Substitutions in a minibinder against a DUF6993 domain-containing protein

The starting design is a helical minibinder of 69 residues, set against a DUF6993 domain-containing protein. Its second helix lies on the target's strands, while its third runs mainly along neighbouring loops.

Starting design: SRRRTRKIIRIMAEFSREVGAYPYFKHRYEMLRGEGLSEEEIARRLLNYMERTMGAETFFKLLERIENA

Target: MDQQAQSQPAPEQQASTPTSASPAAEATPSGQALATTSDADKAATEAMKRTVTETLTGLAAGTPKPATAQVTEVLTAAGVAPAALQVSQSRTPTGLEADAIEAAVLQGKDCVIGQVREGSVTVTVLPVLASGKCFVGS

Here is the predicted structure of the unmutated complex.
Amino acid sequence: MDQQAQSQPAPEQQASTPTSASPAAEATPSGQALATTSDADKAATEAMKRTVTETLTGLAAGTPKPATAQVTEVLTAAGVAPAALQVSQSRTPTGLEADAIEAAVLQGKDCVIGQVREGSVTVTVLPVLASGKCFVGS
Amino acid sequence: SRRRTRKIIRIMAEFSREVGAYPYFKHRYEMLRGEGLSEEEIARRLLNYMERTMGAETFFKLLERIENA
Repeated sequence: MDQQAQSQPAPEQQASTPTSASPAAEATPSGQALATTSDADKAATEAMKRTVTETLTGLAAGTPKPATAQVTEVLTAAGVAPAALQVSQSRTPTGLEADAIEAAVLQGKDCVIGQVREGSVTVTVLPVLASGKCFVGS
Repeated sequence: SRRRTRKIIRIMAEFSREVGAYPYFKHRYEMLRGEGLSEEEIARRLLNYMERTMGAETFFKLLERIENA
């Protein structure tokens, strides 16, 4: 018992560091943080896709037709930077209620786009638009 | 009508190319086709999608083109 748990809230190697990433998830060789930039970009996009999917699925279970503000709030609370996030309008320019709401998260050169339609969630990944954004309107 | 619906879809596709969003339009179109929807329903869903993502000024330009076609 060399780490002396009695007064050591400092497990020098075991604190919260690998909890979300887990030591097994960080079992990549210690000197190999990234295989390539492309691999790191793909992994970040897939992680964001997972985050968006989980977050929107949770929202849609309680709110099948969420408003723009509700989608914005849950995604920013889940860690999406506001500067990377675009959410479609819950009411169209013609004043009718939108039949779905879209949230797009800019991640590297990808857009992670989630749709909530009557409680159903779909998430896909597309290359960022030439404008550097995920929606035409801003 | 079916001919009018197809013309509207072509106008939306062309407009999407002009504003630099054709890959997103094409992806959405193909997803909707995969759901087995009628062309009329596909056109309605695409129009609603463009309506909620383009901003009002850009979307009303699309509407004007559709009405003038």

All structures and binding outcomes here are computed, not measured. Each round makes substitutions in the reference, the best binder so far, which at first is the starting design.

1. Binder Y24 rests against target C111, I113, L126, P127 and L129 and hydrogen-bonds to the P127 backbone, while binder E51 hydrogen-bonds to target T92 and T94. Is the Y24→N + E51→M variant predicted to bind worse than the reference? Yes, far worse, and it cannot be placed reliably on the target. Asparagine is probably too small to cover the hydrophobic patch, and methionine cannot replace glutamate's hydrogen bonds. The reference stays.

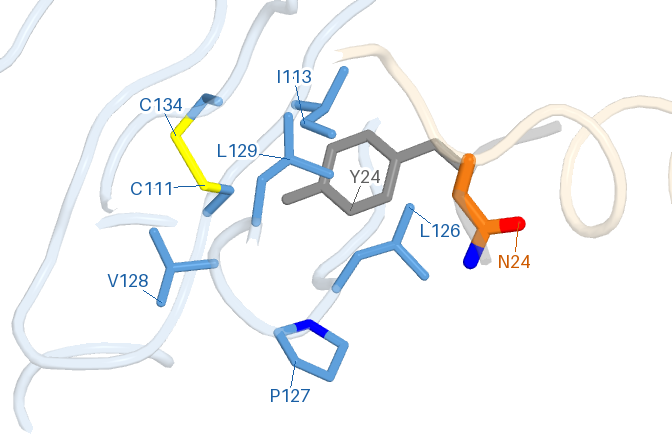
Y24→N overlaid on the earlier pose, with the old side chain gray, the new one orange, and target residues including I113, L126 and P127 blue. Only one of the repeated predictions is pictured each time, with dashes for its possible hydrogen bonds; the text goes by what most predictions agree on, which may be fewer bonds.

2. Binder G20 grazes target L129, binder R52 forms salt bridges with target D99 and E102, and binder F60 leans on target P93 and T94. With G20→F + R52→Y + F60→V, would binding remain the same? No, it is predicted to decrease, so the reference is kept. The variant's position is uncertain, but losing a positive charge beside acidic residues is a plausible contributor.

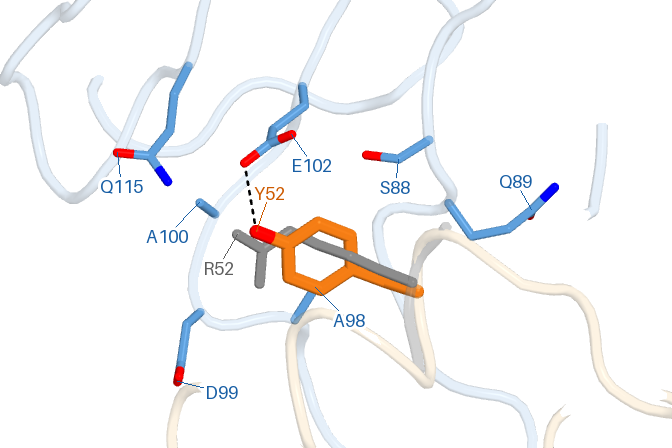
R52→Y beside target S88, D99, A100 and E102.

3. Binder R45, in the third helix, touches target R117 despite their like charges. Does the R45→P variant lose affinity? Yes, predicted affinity is lost, and the substitution is dropped. No dependable pose emerges. Proline lacks the backbone hydrogen a helix needs, so distortion probably outweighs any relief from repulsion.

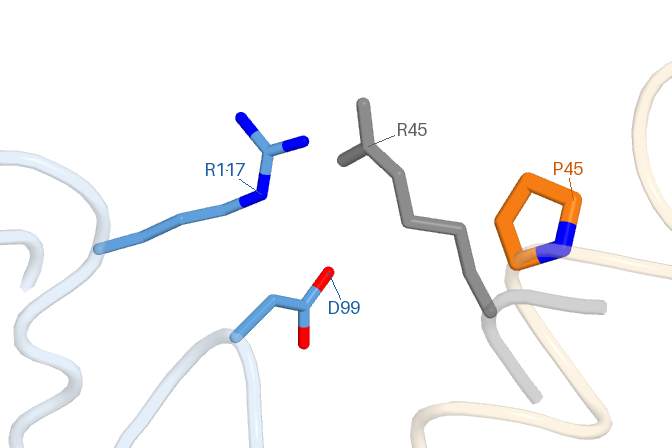
R45→P near target D99 and R117.

4. Binder N48 hydrogen-bonds to the backbone of target D99, and binder Y49 lies against target E102. Does N48→Q + Y49→H help or harm? It harms predicted binding, leaving the reference in place. The new contacts are uncertain. A longer amide might overshoot its backbone partner, or the smaller ring might cover less surface.

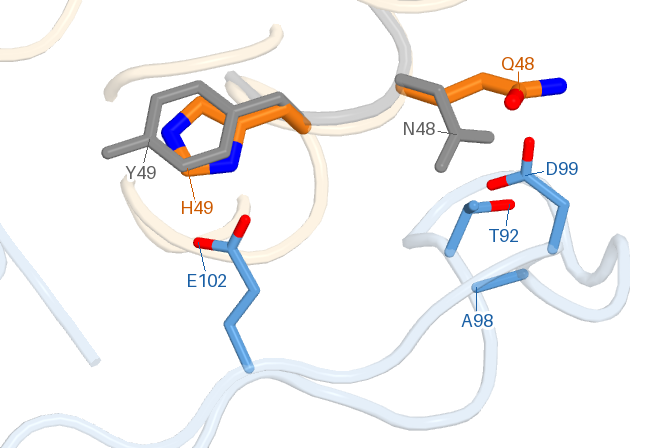
N48→Q + Y49→H with target T92, A98, D99 and E102.

5. Binder H27 sits on target T124 and L126, and binder E51 bonds to the target loop at T92 and T94. What is the effect of H27→L + E51→L? It is unfavourable: modelled binding suffers, and neither substitution is kept. Without a trustworthy pose the cause is open, though leucine's side chain cannot hydrogen-bond to those threonines.

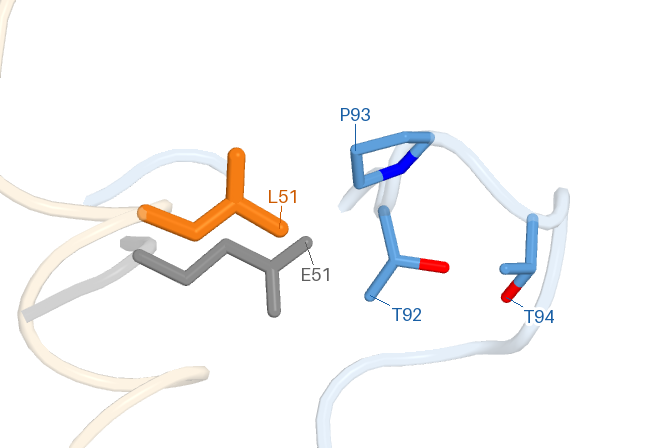
E51→L beside target T92, P93 and T94.

6. Binder G20 lies in a loop just within reach of target L129, and binder R28 pairs with the charge of target E102. Is the G20→R + R28→M variant expected to bind worse? Yes, far worse, with no settled placement, so the reference holds. Methionine gives up the salt bridge, and the loop may need glycine's flexibility, but these effects cannot be separated.

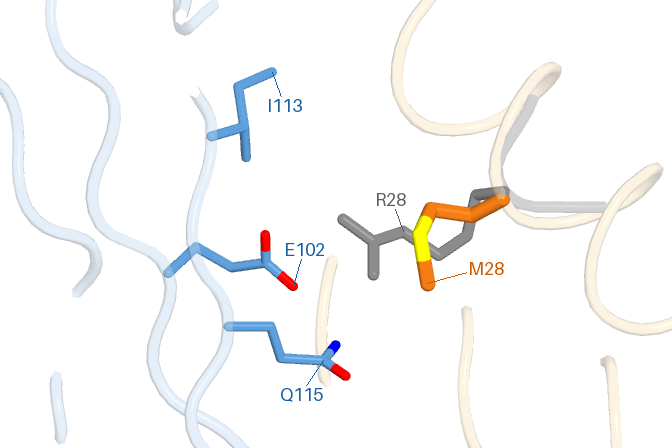
R28→M overlaid on the earlier pose, with target E102, I113 and Q115.

7. Binder Y24 covers the patch around target L126, binder R44 forms a salt bridge with target D99, and binder E51 bonds to target T92 and T94. If Y24→H + R44→Y + E51→I were the only differences, would binding remain the same? No, computed binding would decrease, and the variant is set aside. Its pose is unresolved, though a smaller ring and lost polar contacts could each contribute.

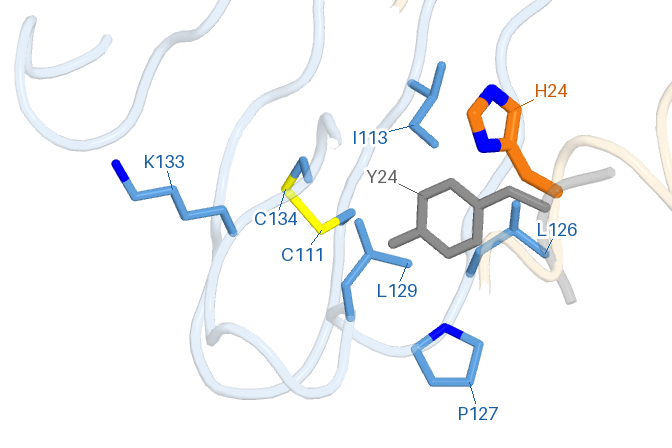
Y24→H overlaid on the earlier pose, near target I113, L126, P127 and L129.

8. Binder R45 adjoins target R117, while binder A56 and F60 both meet target P93. Does the R45→Y + A56→T + F60→Y variant lose affinity? Yes, it is predicted to, and the reference is unchanged. The contacts cannot be read with confidence. Added bulk and polarity beside the target's proline may be unwelcome, and removing the like charge again fails to deliver a net gain.

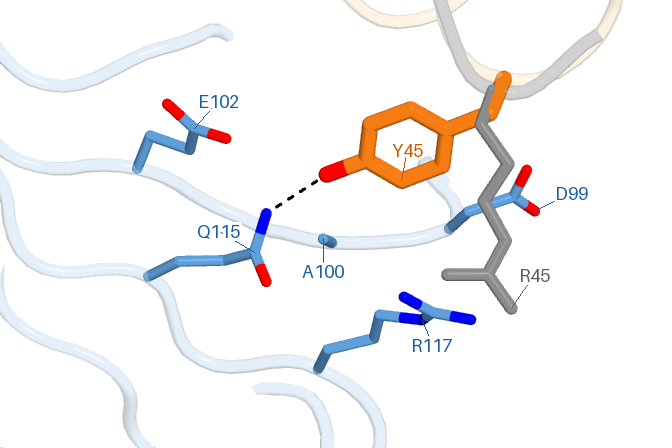
R45→Y near target D99, E102, Q115 and R117.

9. Binder Y24 occupies the hydrophobic patch and bonds to the backbone of target P127, while binder T58 only brushes target V136. Does Y24→R + T58→I help or harm? It helps predicted binding greatly, and the variant becomes the reference. Binder R24 lies along target I113, L126, L129 and F135 and hydrogen-bonds to the backbones of target P127 and C134. Binder A21 replaces V19 against target V136, binder P23 meets target L129, and binder R52 loses its salt bridge to target D99. Arginine's hydrocarbon stem and polar tip seem suited to a greasy patch edged with backbone carbonyls. Binder I58 still makes little contact, though its share is not isolated.

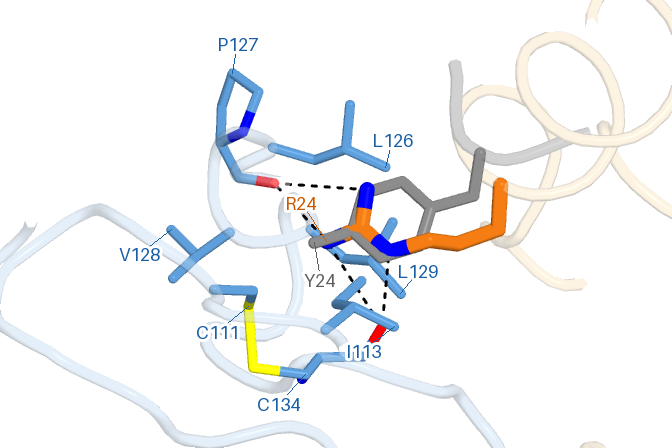
Y24→R among target I113, L126, P127, L129 and C134.

10. Binder F60, in the fourth helix, rests against target P93 and T94. What is the effect of F60→Q? It is unfavourable: predicted binding suffers, so phenylalanine stays. The glutamine finds no lasting contact, and binder R44 loses its salt bridge to target D99. An aromatic face probably suits the proline ring better than a flexible amide does.

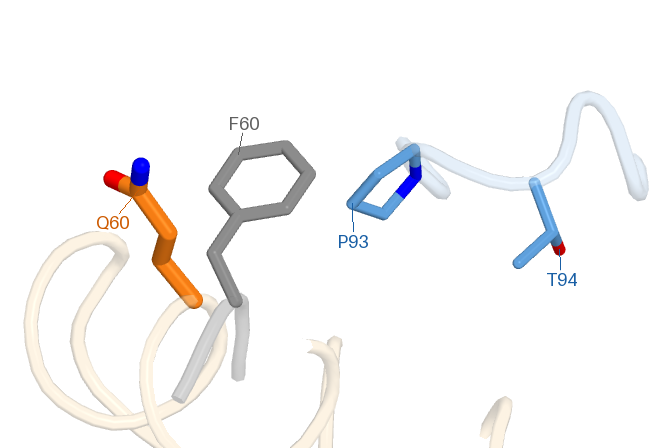
F60→Q beside target P93 and T94.

11. Binder R24 bonds to the backbones of target P127 and C134, binder N48 bonds to that of target D99, and binder R52 pairs with target E102. Is the R24→Y + N48→H + R52→Y variant predicted to bind worse? Yes, far worse, and the reference stands. Binder Y24 keeps the bond to target P127 but not that to C134, while binder H48 preserves the bond to target D99. Binder Y52 trades the salt bridge for a hydrogen bond to target Q115, and binder E51 loses its bond to the target T94 backbone. The missing charge pair and backbone bonds may share the blame.

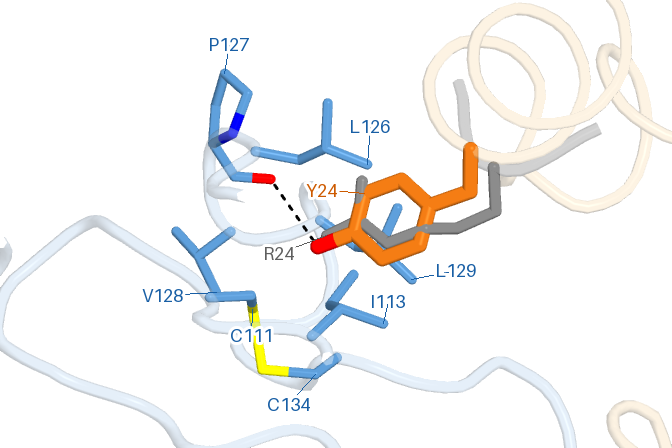
R24→Y among target C111, I113, L126, P127 and C134.

12. Binder R24 spans the hydrophobic patch to reach the target backbone, and binder M54 touches target V136. With R24→E + M54→K, would binding remain the same? No, it is predicted to fall sharply, and both substitutions are discarded. No reliable arrangement is found. Glutamate cannot donate hydrogen bonds to carbonyls, and lysine brings a charge next to valine, so either could be costly.

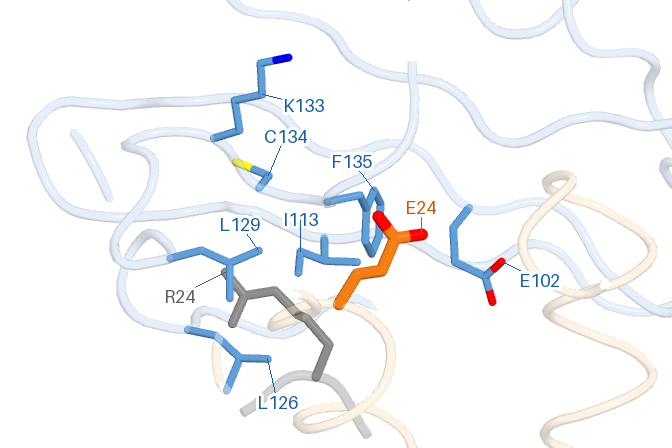
R24→E overlaid on the earlier pose, near target I113, L126, L129 and C134.

13. Binder R24 bonds to target P127 and C134, binder H27 contacts target T124 and L126, and binder R28 forms a salt bridge with target E102. Does the R24→Y + H27→F + R28→F variant lose affinity? No, it gains predicted affinity and becomes the reference. Binder Y24 covers target I113, L126 and L129 and keeps the P127 bond. Binder F27 extends to target T122, as does binder M31, and binder F28 lies on target Q115. Binder V19 returns to target V136 and binder P23 shifts to target P127, while binder E51 loses its bond to target T92. Broader aromatic coverage of the strands plausibly repays the lost polar contacts, though no single substitution can be credited.

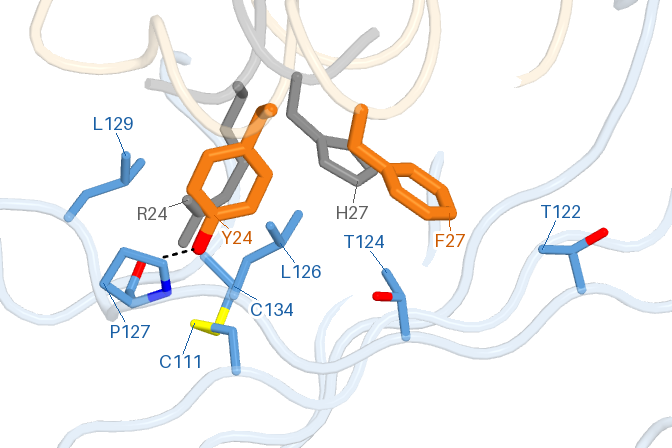
R24→Y + H27→F with target T122, T124, L126, P127 and L129.

14. Binder G55, in the loop before the fourth helix, scarcely reaches target G137. Does G55→D help or harm? It helps modelled binding and is carried into the reference. Binder D55 settles against target G137 and makes a backbone-to-backbone hydrogen bond with target V136, while binder T53 loses its backbone bond to target G137. Since the new bond uses the main chain, aspartate may act by favouring a useful loop shape.

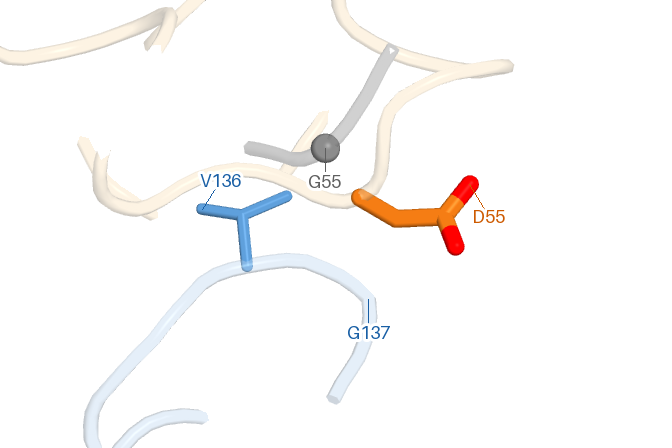
G55→D beside target V136 and G137.

15. Binder G20 skims target L129, and binder I58 now sits against target V136. Binder R52 hydrogen-bonds to target S88, Q89 and A100 and pairs with target E102. What is the effect of G20→V + R52→I + I58→F? It is strongly unfavourable to predicted binding, so the reference remains. Binder I52 touches target S88 and A98 but makes none of those polar bonds, a likely cause. Binder V20 stays peripheral and F58 meets target V136 and G137, while binder F27 and F28 lose target T122 and Q115, respectively.

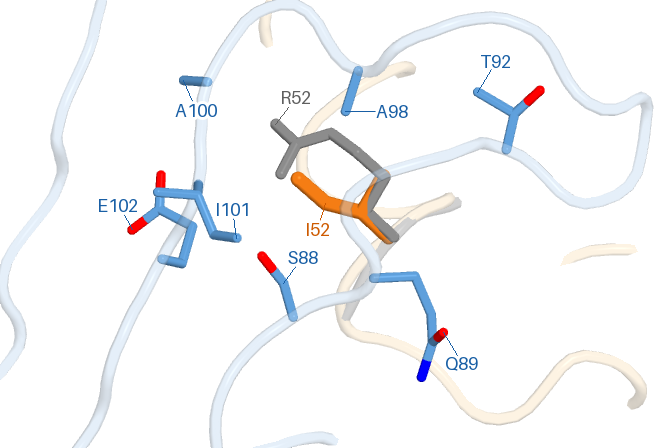
R52→I among target S88, Q89, A98, A100 and E102.

16. Binder R52 links target S88, Q89, A100 and E102, and binder I58 contacts target V136. Is the R52→S + I58→R variant expected to bind worse? Yes, far worse, and it is not kept. Binder S52 retains only the main-chain bond to target Q89, binder R58 hardly meets the target, and binder F28 leaves target Q115. Serine is probably too short to stand in for arginine, and lost hydrophobic contact at binder position 58 may add to the cost.

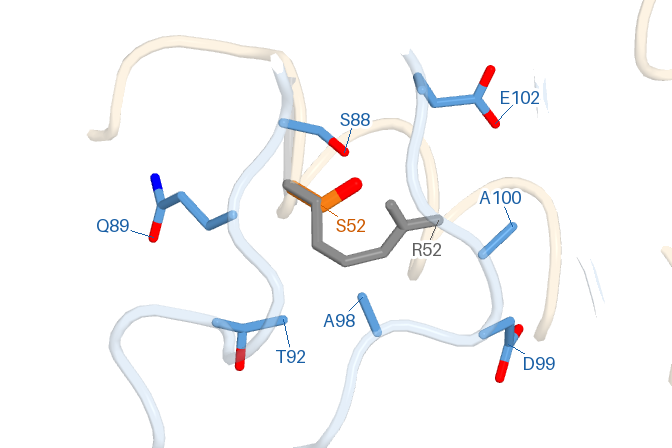
R52→S among target S88, Q89, D99, A100 and E102.

The best design is the reference from round 14, carrying H27→F + R28→F + G55→D + T58→I. It is predicted to bind far better than the start, with a confidently modelled interface.

Final design: SRRRTRKIIRIMAEFSREVGAYPYFKFFYEMLRGEGLSEEEIARRLLNYMERTMDAEIFFKLLERIENA

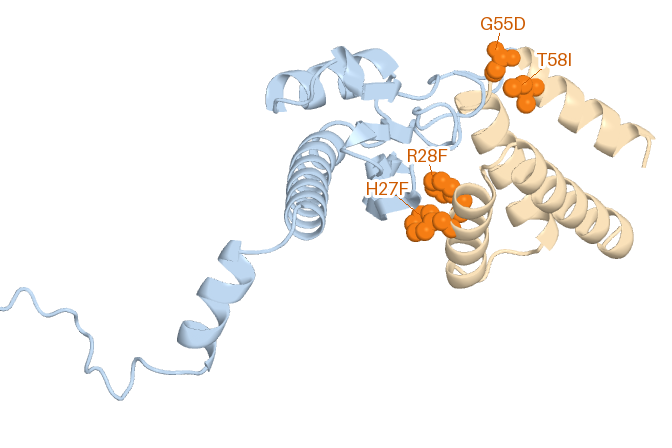
The final complex, with the target pale blue, the binder pale orange, and side chains that differ from the start as orange spheres.

The predictions favour a binder that covers the target's strands and hydrogen-bonds to its loops. Binder position 24 calls for a large side chain that can lie across target I113, L126 and L129 and donate a bond to the P127 backbone. Tyrosine and arginine each serve, depending on accompanying substitutions, whereas asparagine, histidine and glutamate appear only in poorer variants. Phenylalanines at binder 27 and 28 do well together with Y24.

Along the third helix, the predictions favour keeping binder R52 against target E102, with binder R44, N48 and E51 facing the adjacent target loop. Every variant replacing one of these fares worse, although none is changed alone. Further along, aspartate is preferred to glycine at binder 55, with hydrophobic residues at 54 and 58 beside target V136. The clearest things to avoid, each tested singly, are proline at binder 45 and glutamine at binder 60, even though F60 is not among the final design's contacts.